Q: What is the starting design, and how does it sit?

A: It is a nanobody against bacterial cyclic pyranopterin monophosphate synthase. All structures and binding outcomes here come from computation rather than experiment.

Target: MQKLTHINNDGEAEMVDVSSKPQSHRTATATSEVKLTPETVKAITESTIKKGDVLSTARIAGIQAAKKCSELIPLCHLLPISKVSVTFSVREDSIKITAFCKTIAQTGVEMEALTGASIAALTIYDMCKSIDKGIEISCTKLIKKTGGTKKLRDSQ

Nanobody: QVQLVESGGGSVQAGGSLRLSCAASGSLDEILIMGWFRQAPGKEREGVAALNTIFGDTYYADSVKGRFTVSLDNAKNTVYLQMNSLKPEDTALYYCAAGEDPGIIVSLKSKYDYWGQGTQVTVSA

A model of the two together, with the target as the first chain:
Amino acid sequence: MQKLTHINNDGEAEMVDVSSKPQSHRTATATSEVKLTPETVKAITESTIKKGDVLSTARIAGIQAAKKCSELIPLCHLLPISKVSVTFSVREDSIKITAFCKTIAQTGVEMEALTGASIAALTIYDMCKSIDKGIEISCTKLIKKTGGTKKLRDSQ
Amino acid sequence: QVQLVESGGGSVQAGGSLRLSCAASGSLDEILIMGWFRQAPGKEREGVAALNTIFGDTYYADSVKGRFTVSLDNAKNTVYLQMNSLKPEDTALYYCAAGEDPGIIVSLKSKYDYWGQGTQVTVSA
């Protein structure tokens, strides 16, 4: 039976000690989806094309949230984030979000990517809620991560 | 660094078919869009087709809709362009491109960070 990594021998929440781990290149990609009416999606894209308000604001909010992840998720380590990107894909009735994070550190950046995608989604929700009564955020998930304690075989 | 290598170009008569391949290698974790562009002599490079690598959505220029199909083989990191019902107007140098943030308008060449060398497609009347 595997031990929970954030629980000590007394069953209490505990931050994992990573001080003995080597630094390595680490990446993570997370996605989320905001379901909207087609009319709301059109309003977003017309504003973005002309004014850039909703998606530009959500992009910055997601980037900022990824950088602040350890302030929001208590047992996550503070990491030196090398890159955060938040991008969007527009469908007829949804906005899909991709958050990518990169670091050189002793632990991974999957929580930073998940937090970035989540806050970008919430920002879209907040900015559109007055014109769309049925907004749904769904499918927030980790798609990929790289790095860690795996045996190194890449050819840099 | 991402490397893109196109293949599959050649000469064909009008009405024929070709399949282009673009093998991608290197640091692919950040690549969110892959696409095909073409440039005929004396013309600007234009977008032909593109594919979102995360969600699988595809995009086509109006001039090729219904005739061209873009697809991705994730196991081989290879993007294909199946070109059917070819016309002399499809004659061009075809480039594979990859980007980290294509924005909303996936046909904008300035949004693609990596480019292949191109493969020639020639369609005879």

Numbering is sequential along each chain. The nanobody's three CDR loops lie mainly against the target's strands, with acidic side chains meeting Lys83, Arg91, Lys102 and Lys144. CDR3 also reaches the target's helical Leu55. Changes always name nanobody residues, and their contact partners are the target's.

Q: What does Phe55Ser/Asp57Lys/Gly103Val do?

A: Phe55 rests on Thr31, Ser89 and Lys96, Asp57 pairs with Arg91, and Gly103 grazes Phe88. The variant is predicted to bind far worse, with no reliable placement. Lysine may repel Arg91.

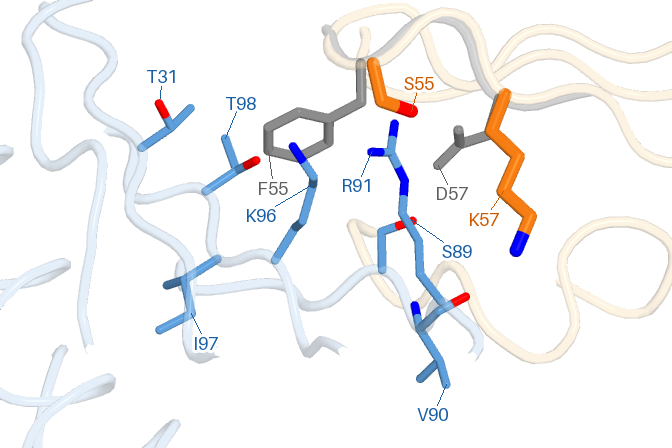
Phe55Ser/Asp57Lys overlaid on the earlier pose near target Thr31, Arg91 and Lys96, with old side chains gray, new ones orange and target residues blue. Here and below, any dashes link polar atoms that lie close in one sampled model; the text counts only contacts that most of the models share.

Q: And Asp29Gly/Leu32Phe/Asp101Gln?

A: Asp29 forms a salt bridge with Lys144, Leu32 touches Thr87 and Thr98, and Asp101 touches Thr87. The trio underperforms in silico. The nanobody shifts: Phe32 meets Phe100, but the Lys144 and Glu100–Lys83 bridges disappear, possibly explaining the decline.

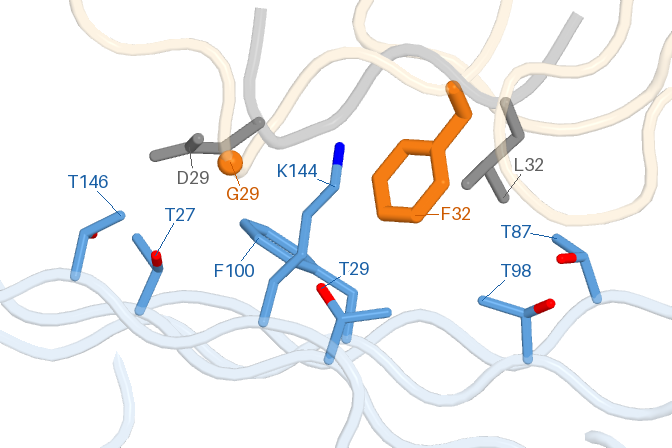
Asp29Gly/Leu32Phe near target Thr98, Phe100 and Lys144.

Q: How about Ile54Leu/Phe55Gly?

A: Ile54 brushes Thr31 and Thr98, beside Phe55's patch. Binding is predicted to weaken greatly, and no pose is dependable. Glycine removes the ring and may loosen CDR2.

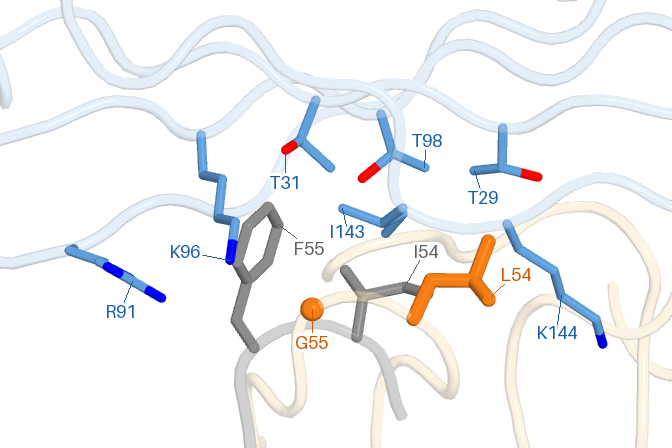
Ile54Leu/Phe55Gly near target Thr31, Lys96 and Thr98.

Q: What happens with Leu32Met/Ile54Leu/Phe55Arg?

A: All three original residues touch strand threonines. The variant is much less likely to bind, by the model, and its position is unresolved. Arginine may be unwelcome near Lys96.

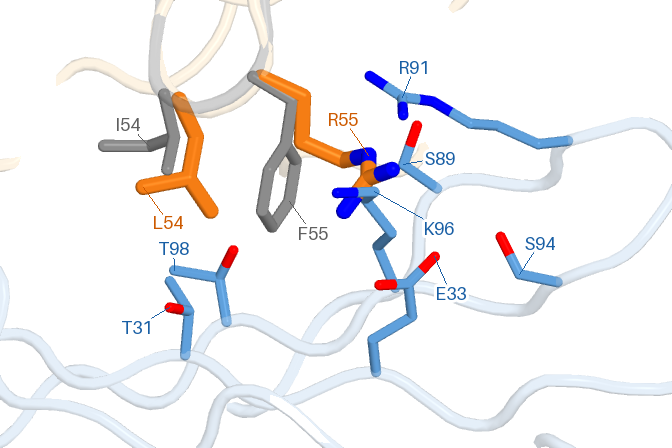
Phe55Arg/Ile54Leu overlaid on the earlier pose near target Thr31, Arg91 and Lys96.

Q: And Phe55Asp/Asp101Glu?

A: This replaces the ring against Lys96 and lengthens the acid against Thr87. A far weaker binder is expected, without a trustworthy pose. Added negative charge apparently cannot offset what is lost.

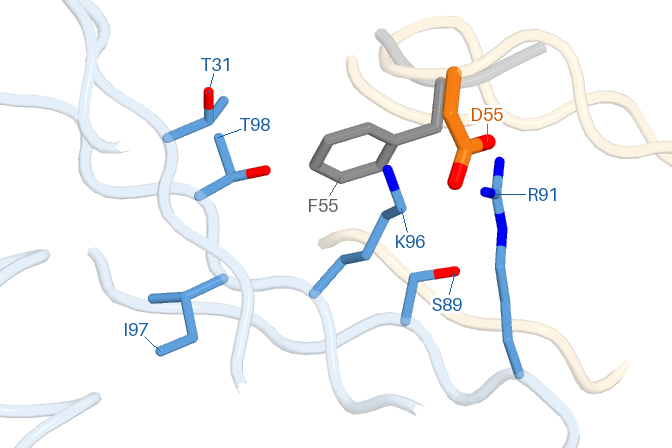
Phe55Asp overlaid on the earlier pose near target Thr31, Ser89 and Lys96.

Q: What about Phe55Tyr/Asp57Glu?

A: The ring on Thr31 gains a hydroxyl, and Arg91's partner grows longer. The pair is predicted to bind far worse. With no reliable pose, contacts cannot explain why.

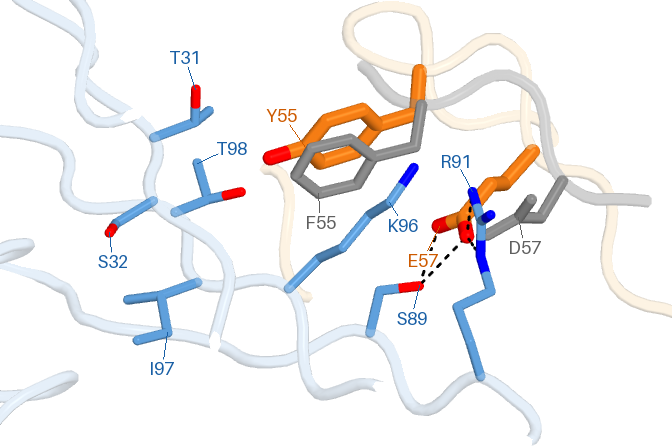
Phe55Tyr/Asp57Glu near target Thr31, Arg91 and Lys96.

Q: How does Asp29Ile/Glu30Ile/Glu100Asp fare?

A: Asp29 pairs with Lys144, Glu30 with Lys83 and Lys102, and Glu100 with Lys83. The changes are predicted to weaken binding. In a shifted pose, Ile29 still contacts Lys144 and Asp100 picks up Lys102, but Lys83 loses both acids, a plausible cost.

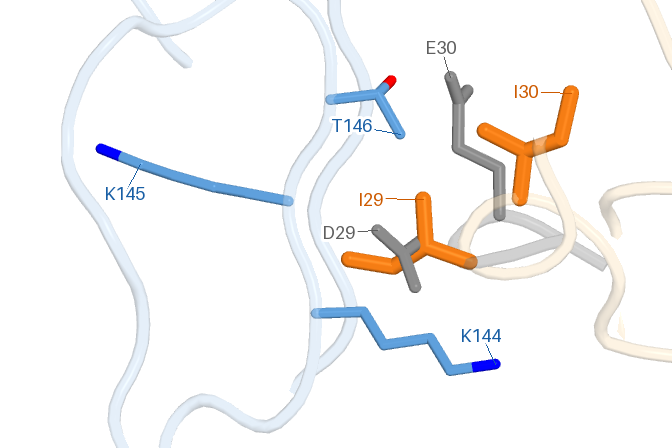
Asp29Ile/Glu30Ile near target Lys144 and Thr146, with the old binder overlaid on the new pose.

Q: And Glu30Trp/Phe55Asn/Ile104Trp?

A: Glu30 also lies against Phe100, Phe55 covers its strand patch, and Ile104 touches Leu55. This underperforms badly in silico, leaving no convincing pose. Tryptophan cannot replace Glu30's salt bridges and may crowd either site.

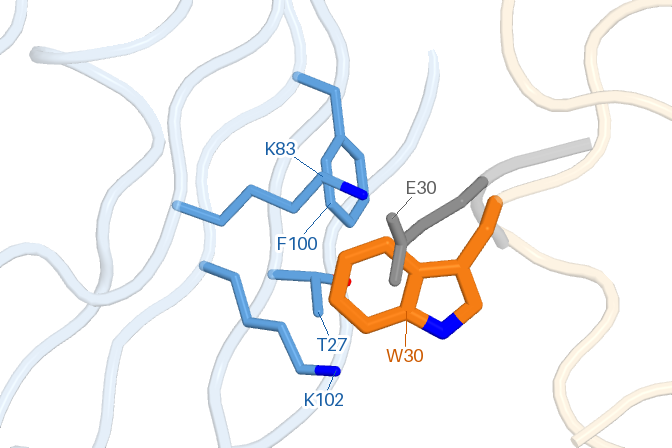
Glu30Trp overlaid on the earlier pose near target Lys83, Phe100 and Lys102.

Q: What does Ile54Thr/Asp57Tyr/Asp101Tyr do?

A: Ile54 skims Thr31, while the aspartates meet Arg91 and Thr87. Predicted binding is far worse, and placement is uncertain. Losing the Arg91 bridge could contribute.

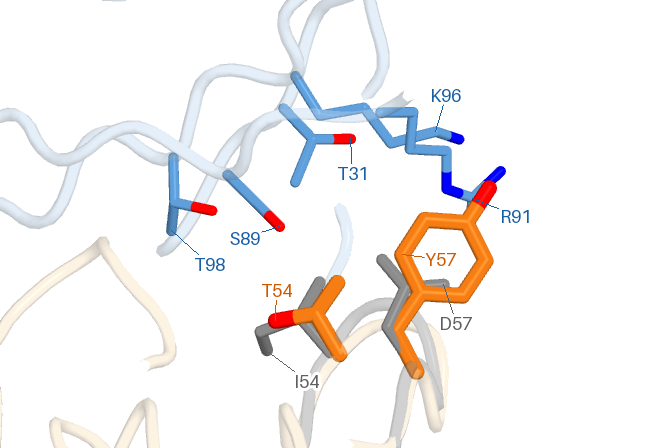
Asp57Tyr/Ile54Thr overlaid on the earlier pose near target Thr31 and Arg91.

Q: How about Asp29His/Ile54Arg?

A: These replace Lys144's partner and a light contact with Thr31 and Thr98. The model finds binding much less likely and settles on no pose. Trading negative charge for positive probably suits this basic surface poorly.

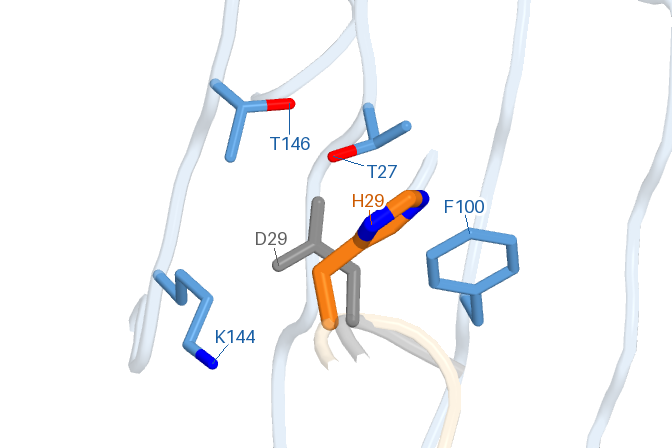
Asp29His overlaid on the earlier pose near target Phe100 and Lys144.

Q: And Ile54Phe/Asp101Glu/Gly103Glu?

A: The originals lie by Thr31, Thr87 and Phe88, respectively. The variant is expected to be a much weaker binder, with no credible placement. Each side chain grows, so crowding is possible.

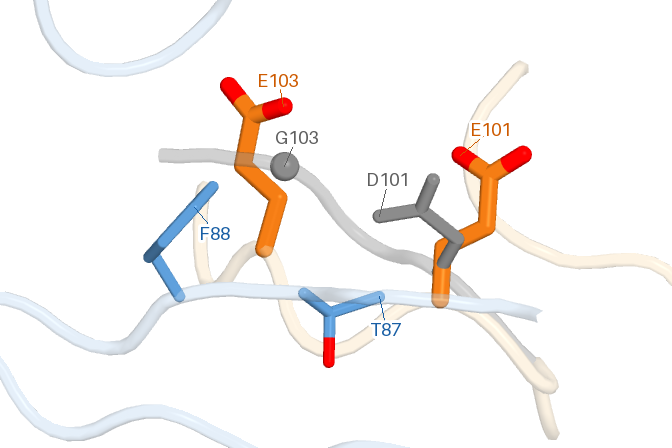
Asp101Glu/Gly103Glu overlaid on the earlier pose near target Thr87 and Phe88.

Q: What about Phe55Pro/Asp57Asn/Tyr59Glu?

A: Alongside Phe55's packing and Asp57's bridge, Tyr59 hydrogen-bonds to Ser89. Binding is predicted to weaken sharply, and no pose is reliable. Disturbing all three CDR2 contacts may be too much.

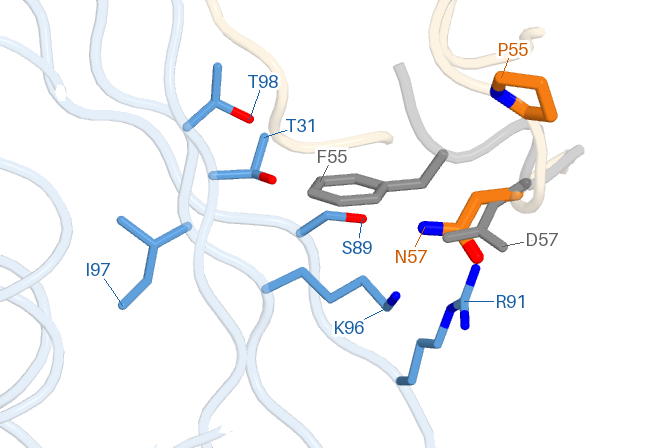
Phe55Pro/Asp57Asn overlaid on the earlier pose near target Ser89, Arg91 and Lys96.

Q: And Glu30Asp/Asn52Glu?

A: Glu30 bridges Lys83 and Lys102, while Asn52 hardly reaches Ser89. The pair is predicted to strengthen binding and becomes the running best. The pose shifts, and Asp30 keeps Lys83 and Phe100 but loses Lys102. Glu52 hydrogen-bonds to Ser89 and pairs with Arg91, a likely source of the gain, though neither change is tested alone.

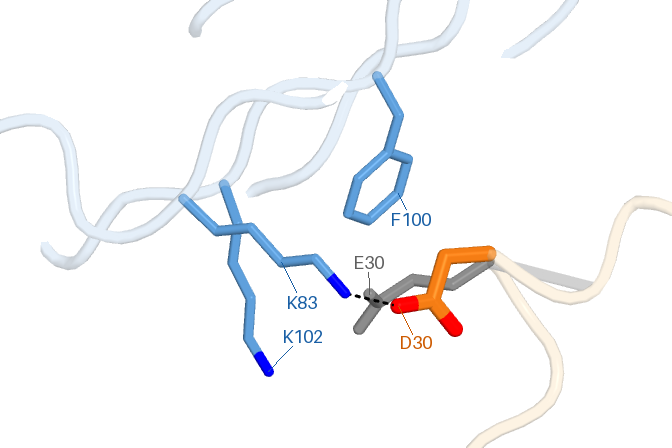
Glu30Asp near target Lys83, Phe100 and Lys102.

Q: What does Asp29Phe/Leu32Asn/Pro102Asn do to that design?

A: Asp29 now touches Phe100 as well as Lys144, Leu32 rests on Thr87 and Thr98, and Pro102 on Thr87. The variant is predicted to bind far worse and lacks a dependable pose. Polar asparagines may replace that nonpolar packing poorly.

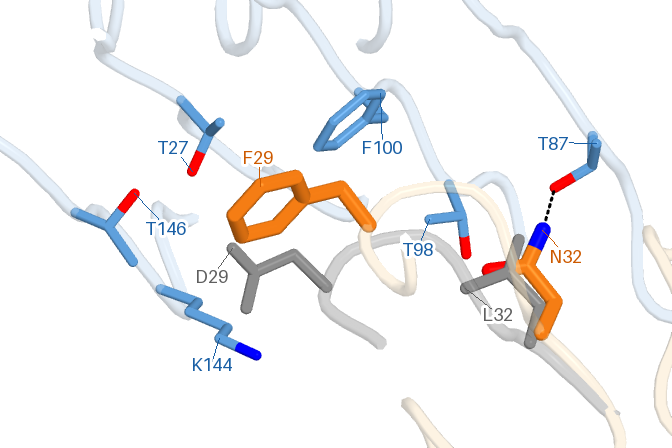
Asp29Phe/Leu32Asn near target Thr87, Thr98 and Lys144.

Q: How about Asp30Glu/Leu32Phe/Ile105Val?

A: Asp30 pairs with Lys83, and Leu32 lies on its threonines. Ile105 touches Thr87 and makes backbone hydrogen bonds with Phe88 and Val90. This outperforms the running best in silico and replaces it.

The restored Glu30 bridges Lys102, and Phe32 covers Thr98 and Phe100. Val105 makes only light contact, Ile104 gains Arg59, and the Glu100–Lys83 bridge goes. Aromatic packing may help, but Leu32Phe also appeared in a variant that fared worse, so the credit belongs to the combination.

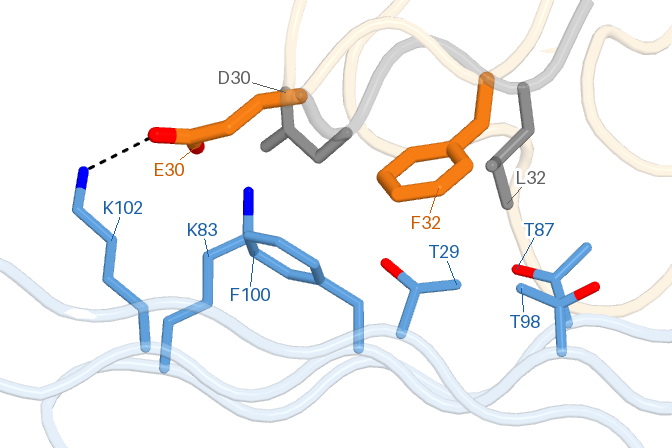
Asp30Glu/Leu32Phe near target Thr98, Phe100 and Lys102.

Q: And Asp57Leu/Gly103Leu?

A: Asp57 pairs with Arg91, and Gly103 makes a backbone hydrogen bond to Thr87. A far weaker binder is expected. The pose moves, with Leu57 against Arg91 and Leu103 against Ser56. Nonpolar contact apparently cannot replace the two lost polar bonds.

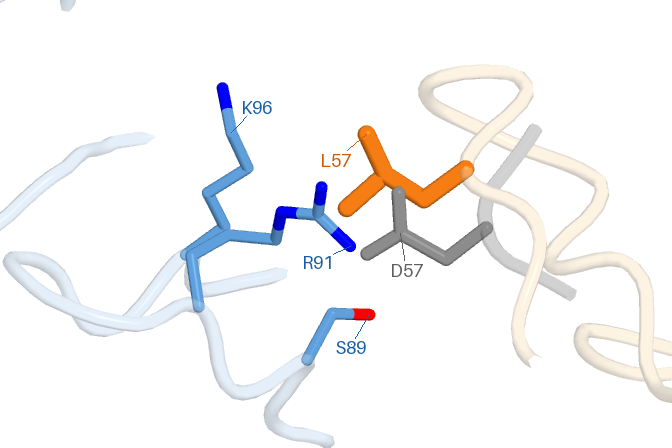
Asp57Leu near target Ser89, Arg91 and Lys96.

Q: What happens with Gly103Tyr/Ile104His/Val105Leu?

A: Gly103 bonds to Thr87, Ile104 nestles against Leu55, Ser56, Arg59 and Phe88, and Val105 brushes Leu55, Phe88 and Val90. The trio underperforms severely in silico. Leu105 packs more closely, but Tyr103 loses the Thr87 bond and His104 retains only backbone pairing with Phe88. Those losses probably dominate.

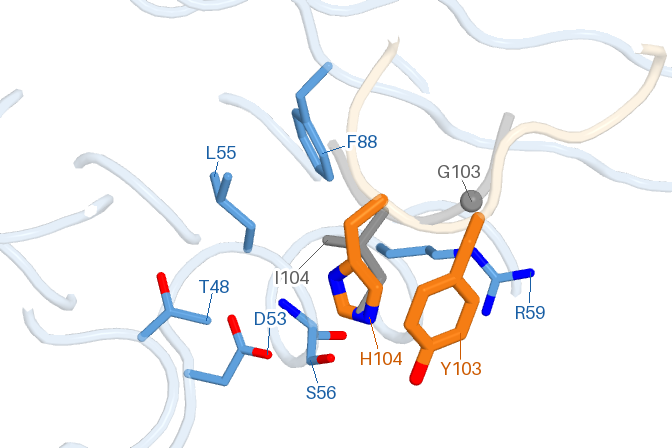
Ile104His/Gly103Tyr near target Leu55, Arg59 and Phe88.

Q: And Ile54Thr/Phe55Asn?

A: Ile54 skims Thr29, Thr31 and Thr98, while Phe55 rests on Thr31, Lys96 and Ile97. Predicted binding is about the same, so the running best stays. In a shifted pose, Asn55 makes little contact, but Thr54 touches Thr31 and hydrogen-bonds to Lys96, perhaps compensating. The ring thus seems dispensable in this setting.

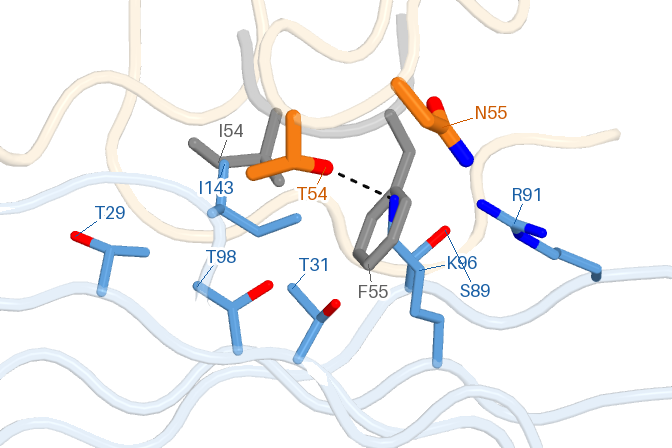
Phe55Asn/Ile54Thr near target Thr31, Arg91 and Lys96.

Q: Which design is best overall?

A: It carries Leu32Phe/Asn52Glu/Ile105Val relative to the start, with Glu30 restored. It is predicted to bind far better than the starting design, with moderate confidence in its interface.

Final nanobody: QVQLVESGGGSVQAGGSLRLSCAASGSLDEIFIMGWFRQAPGKEREGVAALETIFGDTYYADSVKGRFTVSLDNAKNTVYLQMNSLKPEDTALYYCAAGEDPGIVVSLKSKYDYWGQGTQVTVSA

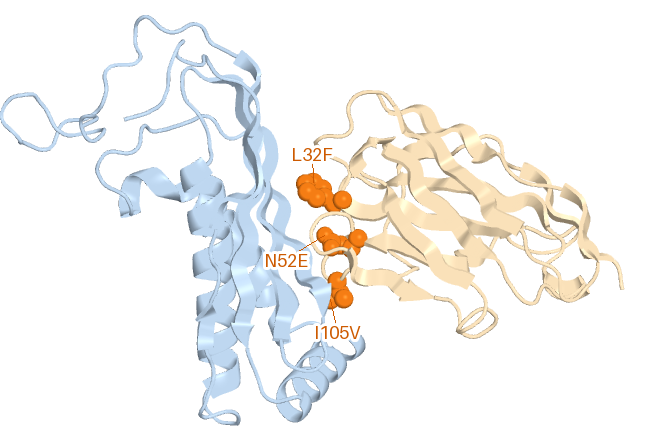
The whole final complex, with the target pale blue, the nanobody pale orange and side chains differing from the start as orange spheres.

Q: What does this target want from a binder?

A: The predictions favor acids facing its basic residues, notably nanobody Glu30 at Lys102 and Asp57 at Arg91. Glu52 arrived with an improvement, although it is not a main contact in the final pose. They also favor nonpolar packing on the strands: Phe32 on Thr98 and Phe100, Phe55 on Thr31, Lys96 and Ile97, and Pro102 on Thr87.

In CDR3, they favor glycine at 103 and a branched nonpolar residue at 104 against the target's helix. Backbone hydrogen bonds join Gly103 to Thr87, and both Ile104 and Val106 to Phe88.

Avoid adding positive charge to CDR2, stripping acids from CDR1, replacing Asp57 or enlarging Gly103. Replacing Phe55 is risky, tolerated only alongside Thr54 in the improved design. Since every trial combines changes, these preferences remain inferences.